The target is a bacterial PemK/MazF family toxin from a type II toxin-antitoxin system.

Target sequence: MQRGEIWWYEHPRAGRRPFLILTRNEALPVLIQVLAVPATRTIRGIPTEVALGRADGMPSSCCLTLDNLATIRSALCTTRITQLSPRRMQEVCAALVVATACSIA

Starting nanobody binder, numbered sequentially along its chain: QVQLQESGGGLVQPGGSLRLSCTASESILDLDSMGWYRQISGKERELVARIGIWDDRTDYSDSVKGRFTITRDNTKNTVYLQMNSLKRGDTAVYYCNAEVFSYGIRYDIWGQGTQVTVSS

Structure prediction before any mutation:
Amino acid sequence: MQRGEIWWYEHPRAGRRPFLILTRNEALPVLIQVLAVPATRTIRGIPTEVALGRADGMPSSCCLTLDNLATIRSALCTTRITQLSPRRMQEVCAALVVATACSIA
Amino acid sequence: QVQLQESGGGLVQPGGSLRLSCTASESILDLDSMGWYRQISGKERELVARIGIWDDRTDYSDSVKGRFTITRDNTKNTVYLQMNSLKRGDTAVYYCNAEVFSYGIRYDIWGQGTQVTVSS
């Protein structure tokens, strides 16, 4: 598991949903829960969304929703779907800045 | 909030068929799964069938495999349970269920239930 990877997140007795891993690589081996954002197939067209598709390695069109940033249990991430390019990760970070109103000079 | 409305229950003879419907009040595309549970009188609620909304993976209890089929229609925000070759042991209240992830929290939504009675 590395930052920028998208994994199937599976809950017992539930369906599964893709999540992008945002936690820095240095912390991933030691954290039980990690920062991540879900994919959704409902697209609202707001600045906190990042549209993804088959060119990114996704099985269908969707978007990441940075407003739904969460901690998730890494043990429930079962199968890696893809890894986003550095350019796409820059778009994710830009959307995260909008969602959190955090900026860094 | 998503609300679930079941329909299609009723009285049927052994060997007969019914189709249950569960309609969501909003788009089902953001749900993780939808499915059917049943409660046989005097017993705990048990899974019957479930479909993952993202990937259409299905899961059936052993007691219904080959007889029941779960499907969905995203344009109608509806999930169907086709119940064939019904047996007296299938008599139960059938509840629609949805799993949802919202604002970092995963929770269940339940319908009010629909009675299915298999009787000669």

Every structure and every shift in binding here is computed rather than measured.

## Candidate 1

Does changing binder aspartate 32 to serine and glycine 104 to methionine make it bind less well than the starting design?

Yes, far less well, by prediction. In CDR1, Ser32 still rests on target Gly15 but lacks aspartate's salt bridge to target Arg17, a plausible cost. In CDR3, Gly104 only grazes target Ala70, and Met104 finds no lasting contact. The starting design remains the running best.

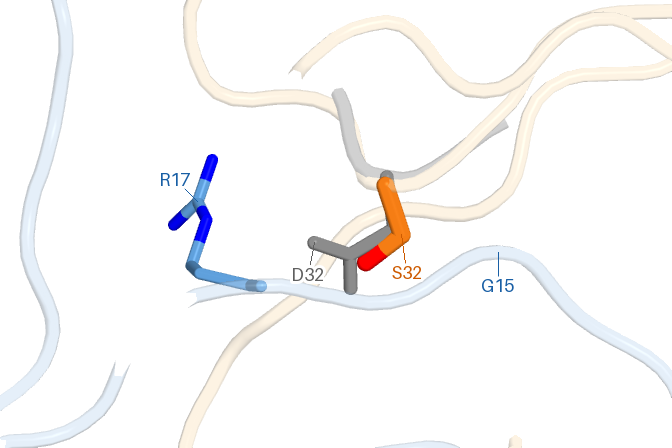
Aspartate 32 to serine beside target Gly15 and Arg17, with the old side chain gray, the new one orange and target residues blue. In every panel, a dashed line is a polar contact in that particular model; the text goes by what most predictions agree on, which may be fewer bonds.

## Candidate 2

True or false: relative to the running best, isoleucine 53 to glycine with aspartate 108 to serine would favor binding.

True, as modelled. CDR2 position 53 hydrogen-bonds to target Arg41 through its backbone either way, and position 108 makes no steady contact. Binder Leu29 gains a backbone bond to that arginine while binder Trp54 loses one, so the contacts leave the improvement unexplained. Both changes carry forward.

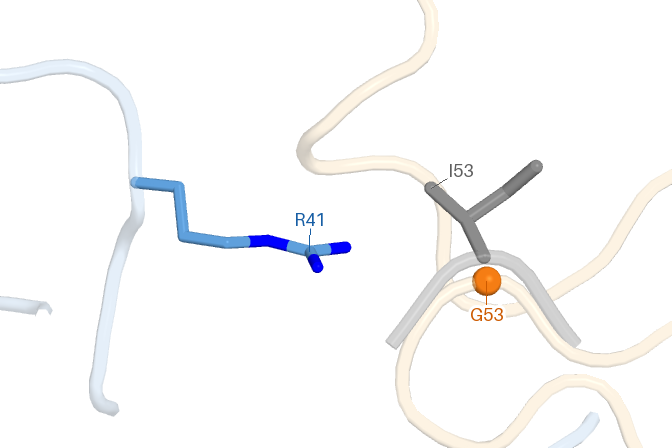
Isoleucine 53 to glycine beside target Arg41.

## Candidate 3

What would you expect from phenylalanine 101 to glutamate and arginine 106 to tyrosine, both in the binder's CDR3?

Expect stronger binding, probably. Phe101 lies against target Tyr9 and Phe19; Glu101 keeps the Phe19 contact and forms a salt bridge with target Arg17. Tyr106 retains arginine's contacts with target His11 and Ala14, and adds packing on target Tyr9 and a hydrogen bond to its backbone. An acid and a ring plausibly suit this basic, partly aromatic surface. Both are kept.

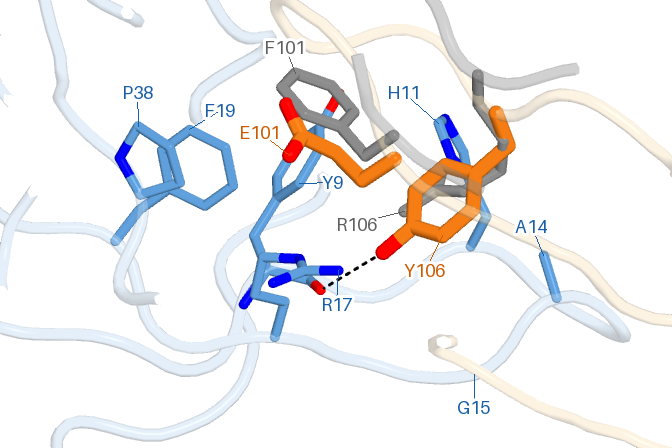
Phenylalanine 101 to glutamate and arginine 106 to tyrosine, with target Tyr9, His11, Arg17 and Phe19.

## Candidate 4

Does the variant with aspartate 30 to glutamate and glutamate 99 to tyrosine bind less well than the running best?

No, it is predicted to bind better. Glu30 keeps hydrogen bonds to target Arg17 and Thr42 and now leans on Thr42, but gives up aspartate's salt bridge to Arg17 and its contacts with target Thr40 and Arg41. Position 99 touches target Ala14 before and after. These contacts do not account for the gain. Both changes join the running best.

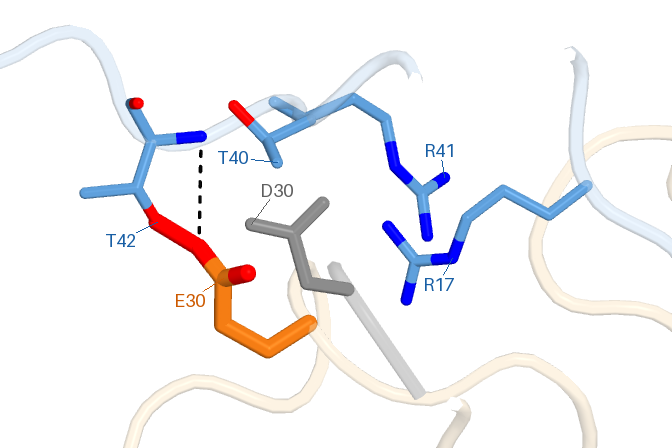
Aspartate 30 to glutamate among target Arg17, Thr40, Arg41 and Thr42.

## Candidate 5

True or false: aspartate 55 to tryptophan with glycine 104 to tyrosine would favor binding over the running best.

False; binding is predicted to be far weaker, and the complex cannot be modelled reliably. In the running best, Asp55 forms a salt bridge with target Arg16, and Gly104 makes a backbone hydrogen bond to target Tyr9. Losing the charge or crowding that close approach could be responsible.

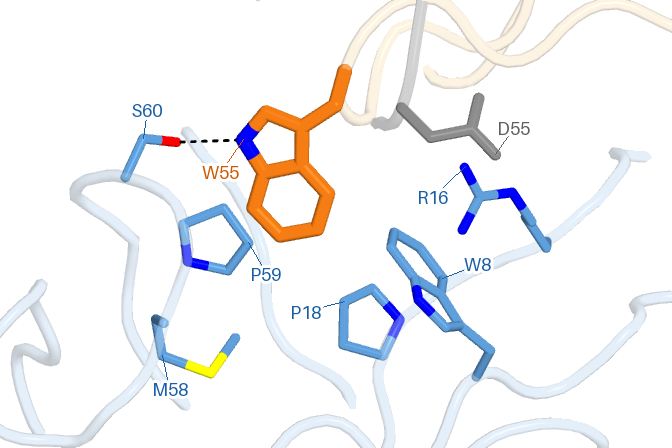
Aspartate 55 to tryptophan near target Trp8, Arg16 and Pro18.

## Candidate 6

What would you expect if the binder took glycine 53 to lysine and tyrosine 99 to arginine?

Expect much weaker binding, likely, with no dependable placement on the target. Gly53 normally bonds to target Arg41 through its backbone, and Tyr99 rests on target Ala14, next to Arg13. Both changes bring positive charge near target arginines, so repulsion is a reasonable guess.

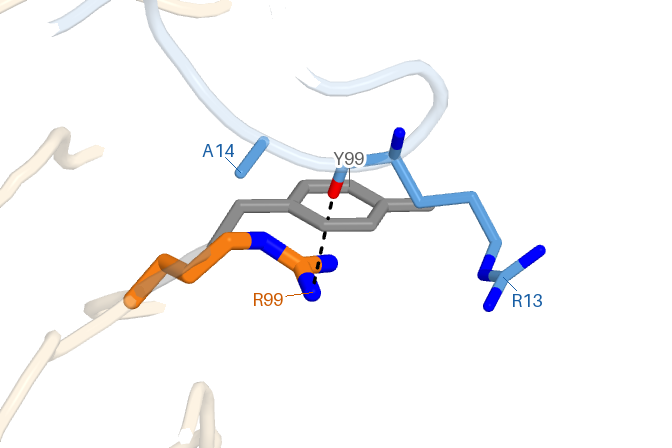
Tyrosine 99 to arginine near target Arg13 and Ala14.

## Candidate 7

Do arginine 57 to tyrosine and tyrosine 103 to histidine leave the binder holding less well than the running best?

Yes, less well in the prediction. Arg57 forms a salt bridge with target Glu10, despite lying against the like-charged target Arg16, whereas Tyr57 makes no steady contact. Tyr103 covers target Asn68 and Ala70, but the smaller histidine reaches only Ala70. Either loss may matter, and neither change is kept.

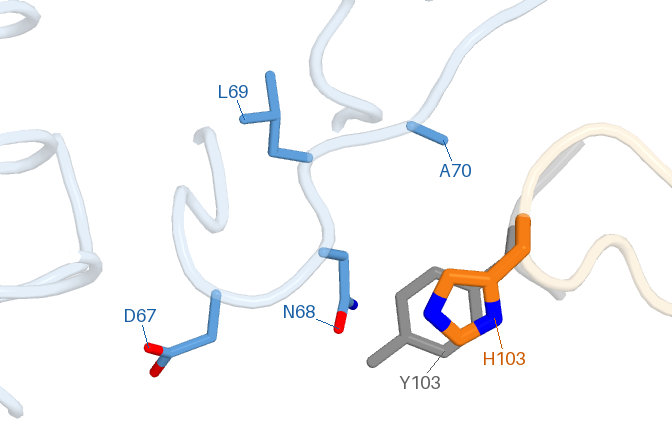
Tyrosine 103 to histidine beside target Asn68 and Ala70.

## Candidate 8

True or false: relative to the running best, glutamate 30 to aspartate with tyrosine 106 to asparagine would favor binding.

False; it is computed to disfavor binding sharply. Asp30 recovers its salt bridge to target Arg17 and its contact with target Thr40. Asn106, however, loses all of tyrosine's hold on target Tyr9, His11 and Ala14. The missing ring seems the likelier cause, though the pairing prevents certainty.

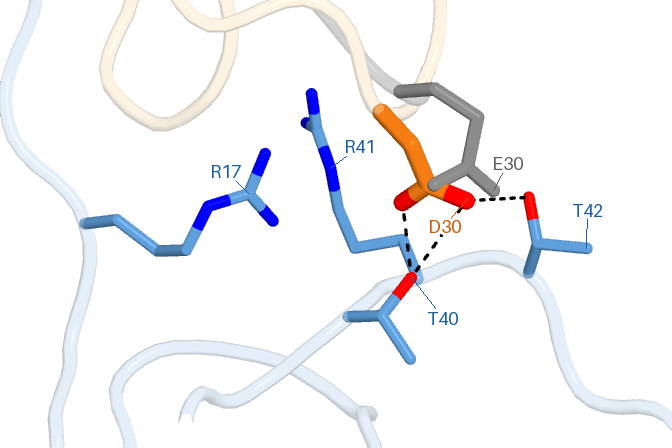
Glutamate 30 to aspartate among target Arg17, Thr40, Arg41 and Thr42.

## Candidate 9

What would you expect from arginine 50 to glutamate together with tyrosine 103 to arginine?

Expect far weaker binding, probably; the model finds no trustworthy arrangement. In the running best, CDR2's Arg50 lies against target Arg13, and Tyr103 against target Asn68 and Ala70. An acid near Arg13 looks attractive on charge alone, but any benefit may be outweighed by disturbed packing at either site.

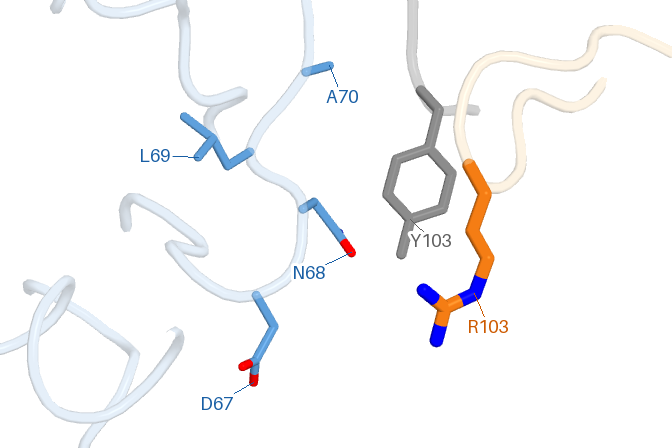
Tyrosine 103 to arginine near target Asp67, Asn68 and Ala70.

## Candidate 10

Does the variant with serine 33 to arginine and tyrosine 106 to tryptophan bind less well than the running best?

No, the model has it binding better. Ser33 hydrogen-bonds to the backbone of target Ala14. The longer Arg33 instead bonds to the backbone of target Pro12 and Arg13 and lies along Arg13, Ala14 and Gly15. Trp106 gives up tyrosine's hydrogen bond but spreads over target Tyr9, Glu10, His11 and Ala14. Broader coverage of this hairpin may explain the gain, and both changes carry forward.

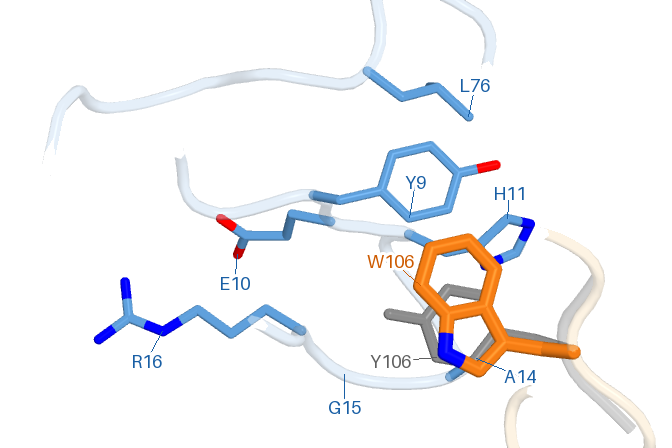
Tyrosine 106 to tryptophan against target Tyr9, Glu10, His11 and Ala14.

## Candidate 11

True or false: arginine 33 to tyrosine with tyrosine 99 to glutamine would favor binding over the running best.

False; weaker binding is predicted. Tyr33 preserves the packing from target Arg13 to Gly15 but loses arginine's hydrogen bonds to the target backbone. Tyr99 now touches target Arg13 as well as Ala14, while Gln99 reaches only Ala14. Both changes seem to loosen the grip on the hairpin's turn.

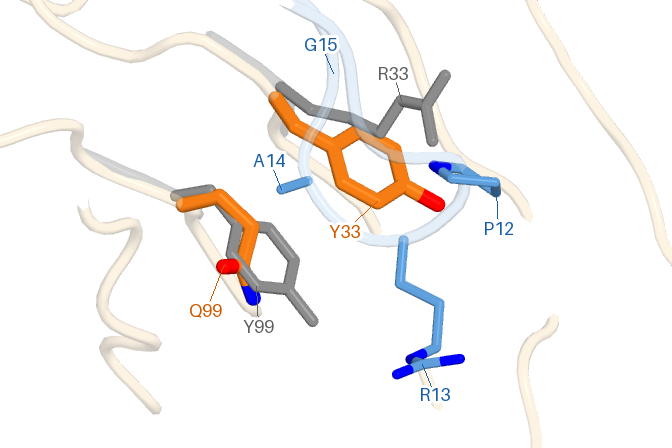
Arginine 33 to tyrosine and tyrosine 99 to glutamine, with target Pro12, Arg13, Ala14 and Gly15.

## Candidate 12

What would you expect if tryptophan 54 to isoleucine and arginine 57 to glutamate were applied to the running best?

Expect much weaker binding, likely, and no reliable structure of the complex. Trp54 nestles among target Trp8, Arg17, Pro18, Ala39, Thr40, Arg41 and Cys62, a space isoleucine probably cannot fill. Glu57 would remove arginine's like-charge encounter with target Arg16, but that does not rescue the pair.

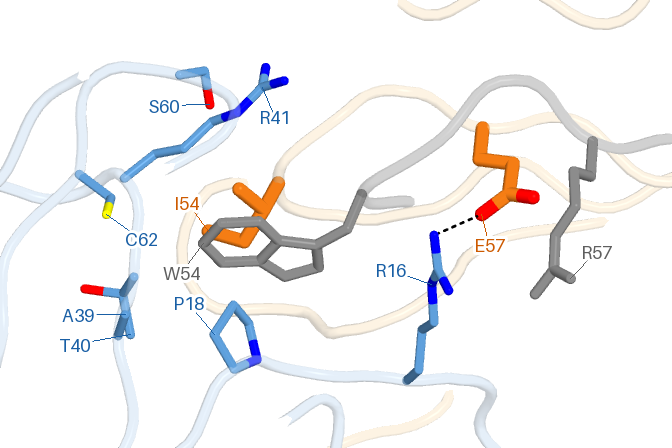
Tryptophan 54 to isoleucine and arginine 57 to glutamate, with target Arg16, Pro18, Ala39, Arg41 and Cys62.

## Candidate 13

Do leucine 29 to histidine and tyrosine 99 to aspartate make the binder hold less well than the running best?

Yes, far less well by prediction, and its position on the target is uncertain. CDR1's Leu29 leans on target Arg41 and bonds to it through the backbone, while Tyr99 covers target Arg13 and Ala14. The more polar replacements may pack poorly, even though aspartate's charge complements arginine.

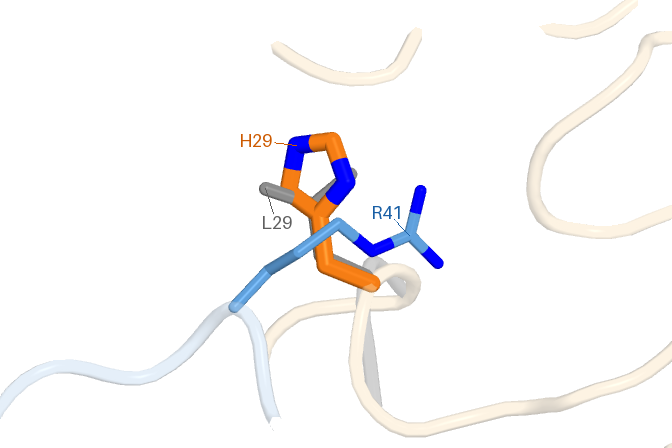
Leucine 29 to histidine near target Arg41, with the variant laid onto the earlier design's pose.

## Candidate 14

True or false: relative to the running best, leucine 29 to glutamine with aspartate 55 to threonine would favor binding.

False; the prediction is much worse and yields no convincing complex. Glutamine is a polar substitute for the leucine against target Arg41, and neutral threonine cannot reproduce Asp55's salt bridge to target Arg16. Either could be the cause.

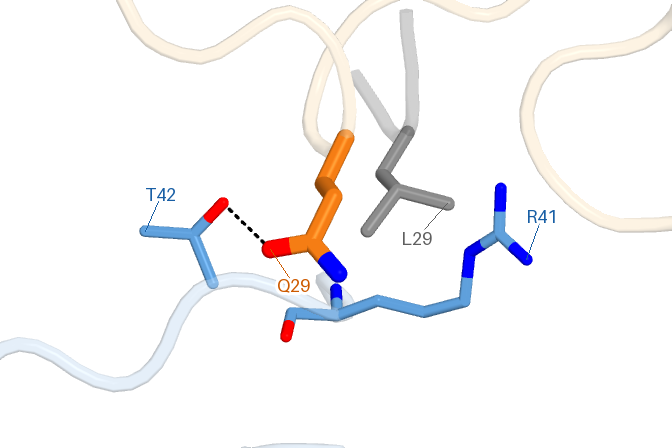
Leucine 29 to glutamine near target Arg41 and Thr42.

## Candidate 15

What would you expect from glutamate 101 to leucine combined with tryptophan 106 to leucine?

Expect far weaker binding, probably. Leu101 touches target Arg17 and Pro38 but forfeits the salt bridge and the contact with target Phe19. Leu106 keeps target His11 and Ala14 while losing Tyr9 and Glu10. Hydrophobicity alone seems a poor substitute for a matched charge and a broad ring.

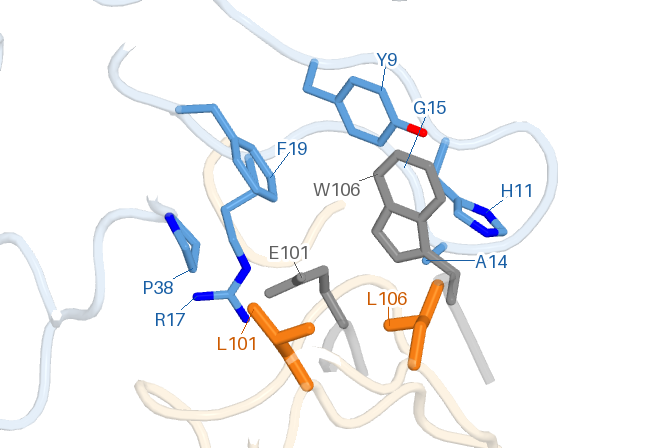
Glutamate 101 to leucine and tryptophan 106 to leucine, with target Tyr9, His11, Arg17, Phe19 and Pro38.

## Candidate 16

Does the variant with glutamate 30 to lysine and arginine 33 to tyrosine bind less well than the running best?

Yes, much less well as modelled, and the binder shifts on the target. Lys30 loses glutamate's hydrogen bonds to target Arg17 and Thr42, only brushing the latter. Tyr33 touches just target Ala14 and Gly15, without arginine's backbone bonds. Tyr33 also appears in the milder setback of candidate 11, which hints that lysine near the target's arginines adds harm.

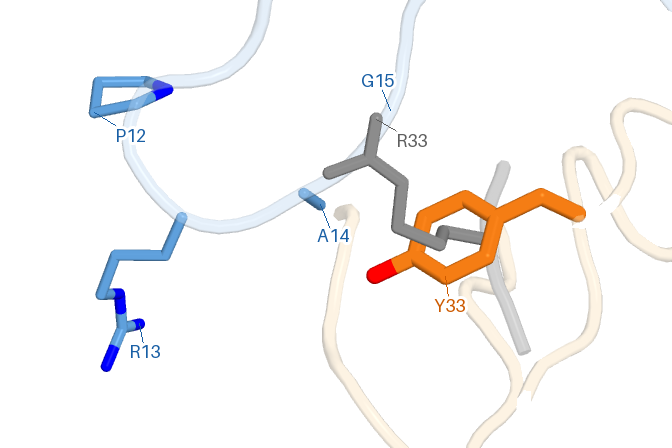
Arginine 33 to tyrosine beside target Pro12, Arg13, Ala14 and Gly15.

## Candidate 17

True or false: leucine 29 to valine with aspartate 55 to serine would favor binding over the running best.

False; predicted binding falls steeply, and the binder cannot be placed with confidence. Valine stays hydrophobic but may be too short to match leucine against target Arg41, and serine lacks the charge to pair with target Arg16. Neither change is kept.

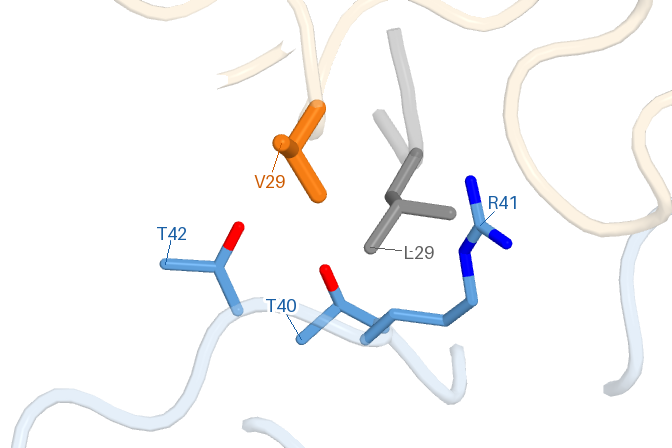
Leucine 29 to valine near target Thr40, Arg41 and Thr42.

## What the predictions favor

Candidate 10 is the best overall, with a confidently modelled interface and far better predicted binding than the start. It carries the changes to Glu30, Arg33, Gly53, Tyr99, Glu101, Trp106 and Ser108.

Final binder sequence: QVQLQESGGGLVQPGGSLRLSCTASESILELDRMGWYRQISGKERELVARIGGWDDRTDYSDSVKGRFTITRDNTKNTVYLQMNSLKRGDTAVYYCNAYVESYGIWYSIWGQGTQVTVSS

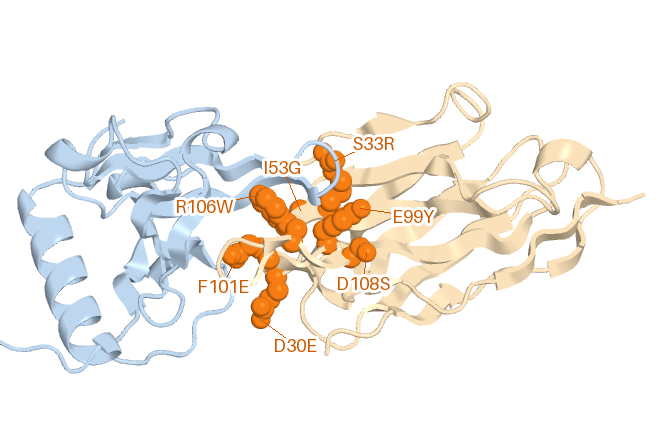
The whole final complex, with the target pale blue, the binder pale orange and side chains that differ from the start as orange spheres.

Because changes come in pairs, each position's role is an inference. The predictions favor acids facing the target's arginines: binder Asp32 and Glu101 at Arg17, and binder Asp55 at Arg16. They also favor broad aromatic rings, with binder Trp54 among target Trp8, Pro18 and Cys62, Trp106 along target Tyr9 to His11, Tyr99 on target Arg13 and Ala14, and Tyr103 on target Asn68 and Ala70.

Hydrogen bonds complete the interface. Binder Arg33 reaches the backbone of target Pro12 and Arg13, and binder Glu30 engages target Arg17 and Thr42. Binder Leu29 and Gly53 hold target Arg41 through their backbones, as Gly104 does target Tyr9.

The predictions discourage removing those acids, shrinking the rings, replacing Leu29 or enlarging Gly104. They also discourage new positive charge at binder positions 30, 53, 99 and 103, although arginine appears welcome at 33, where it has target backbone to bond with.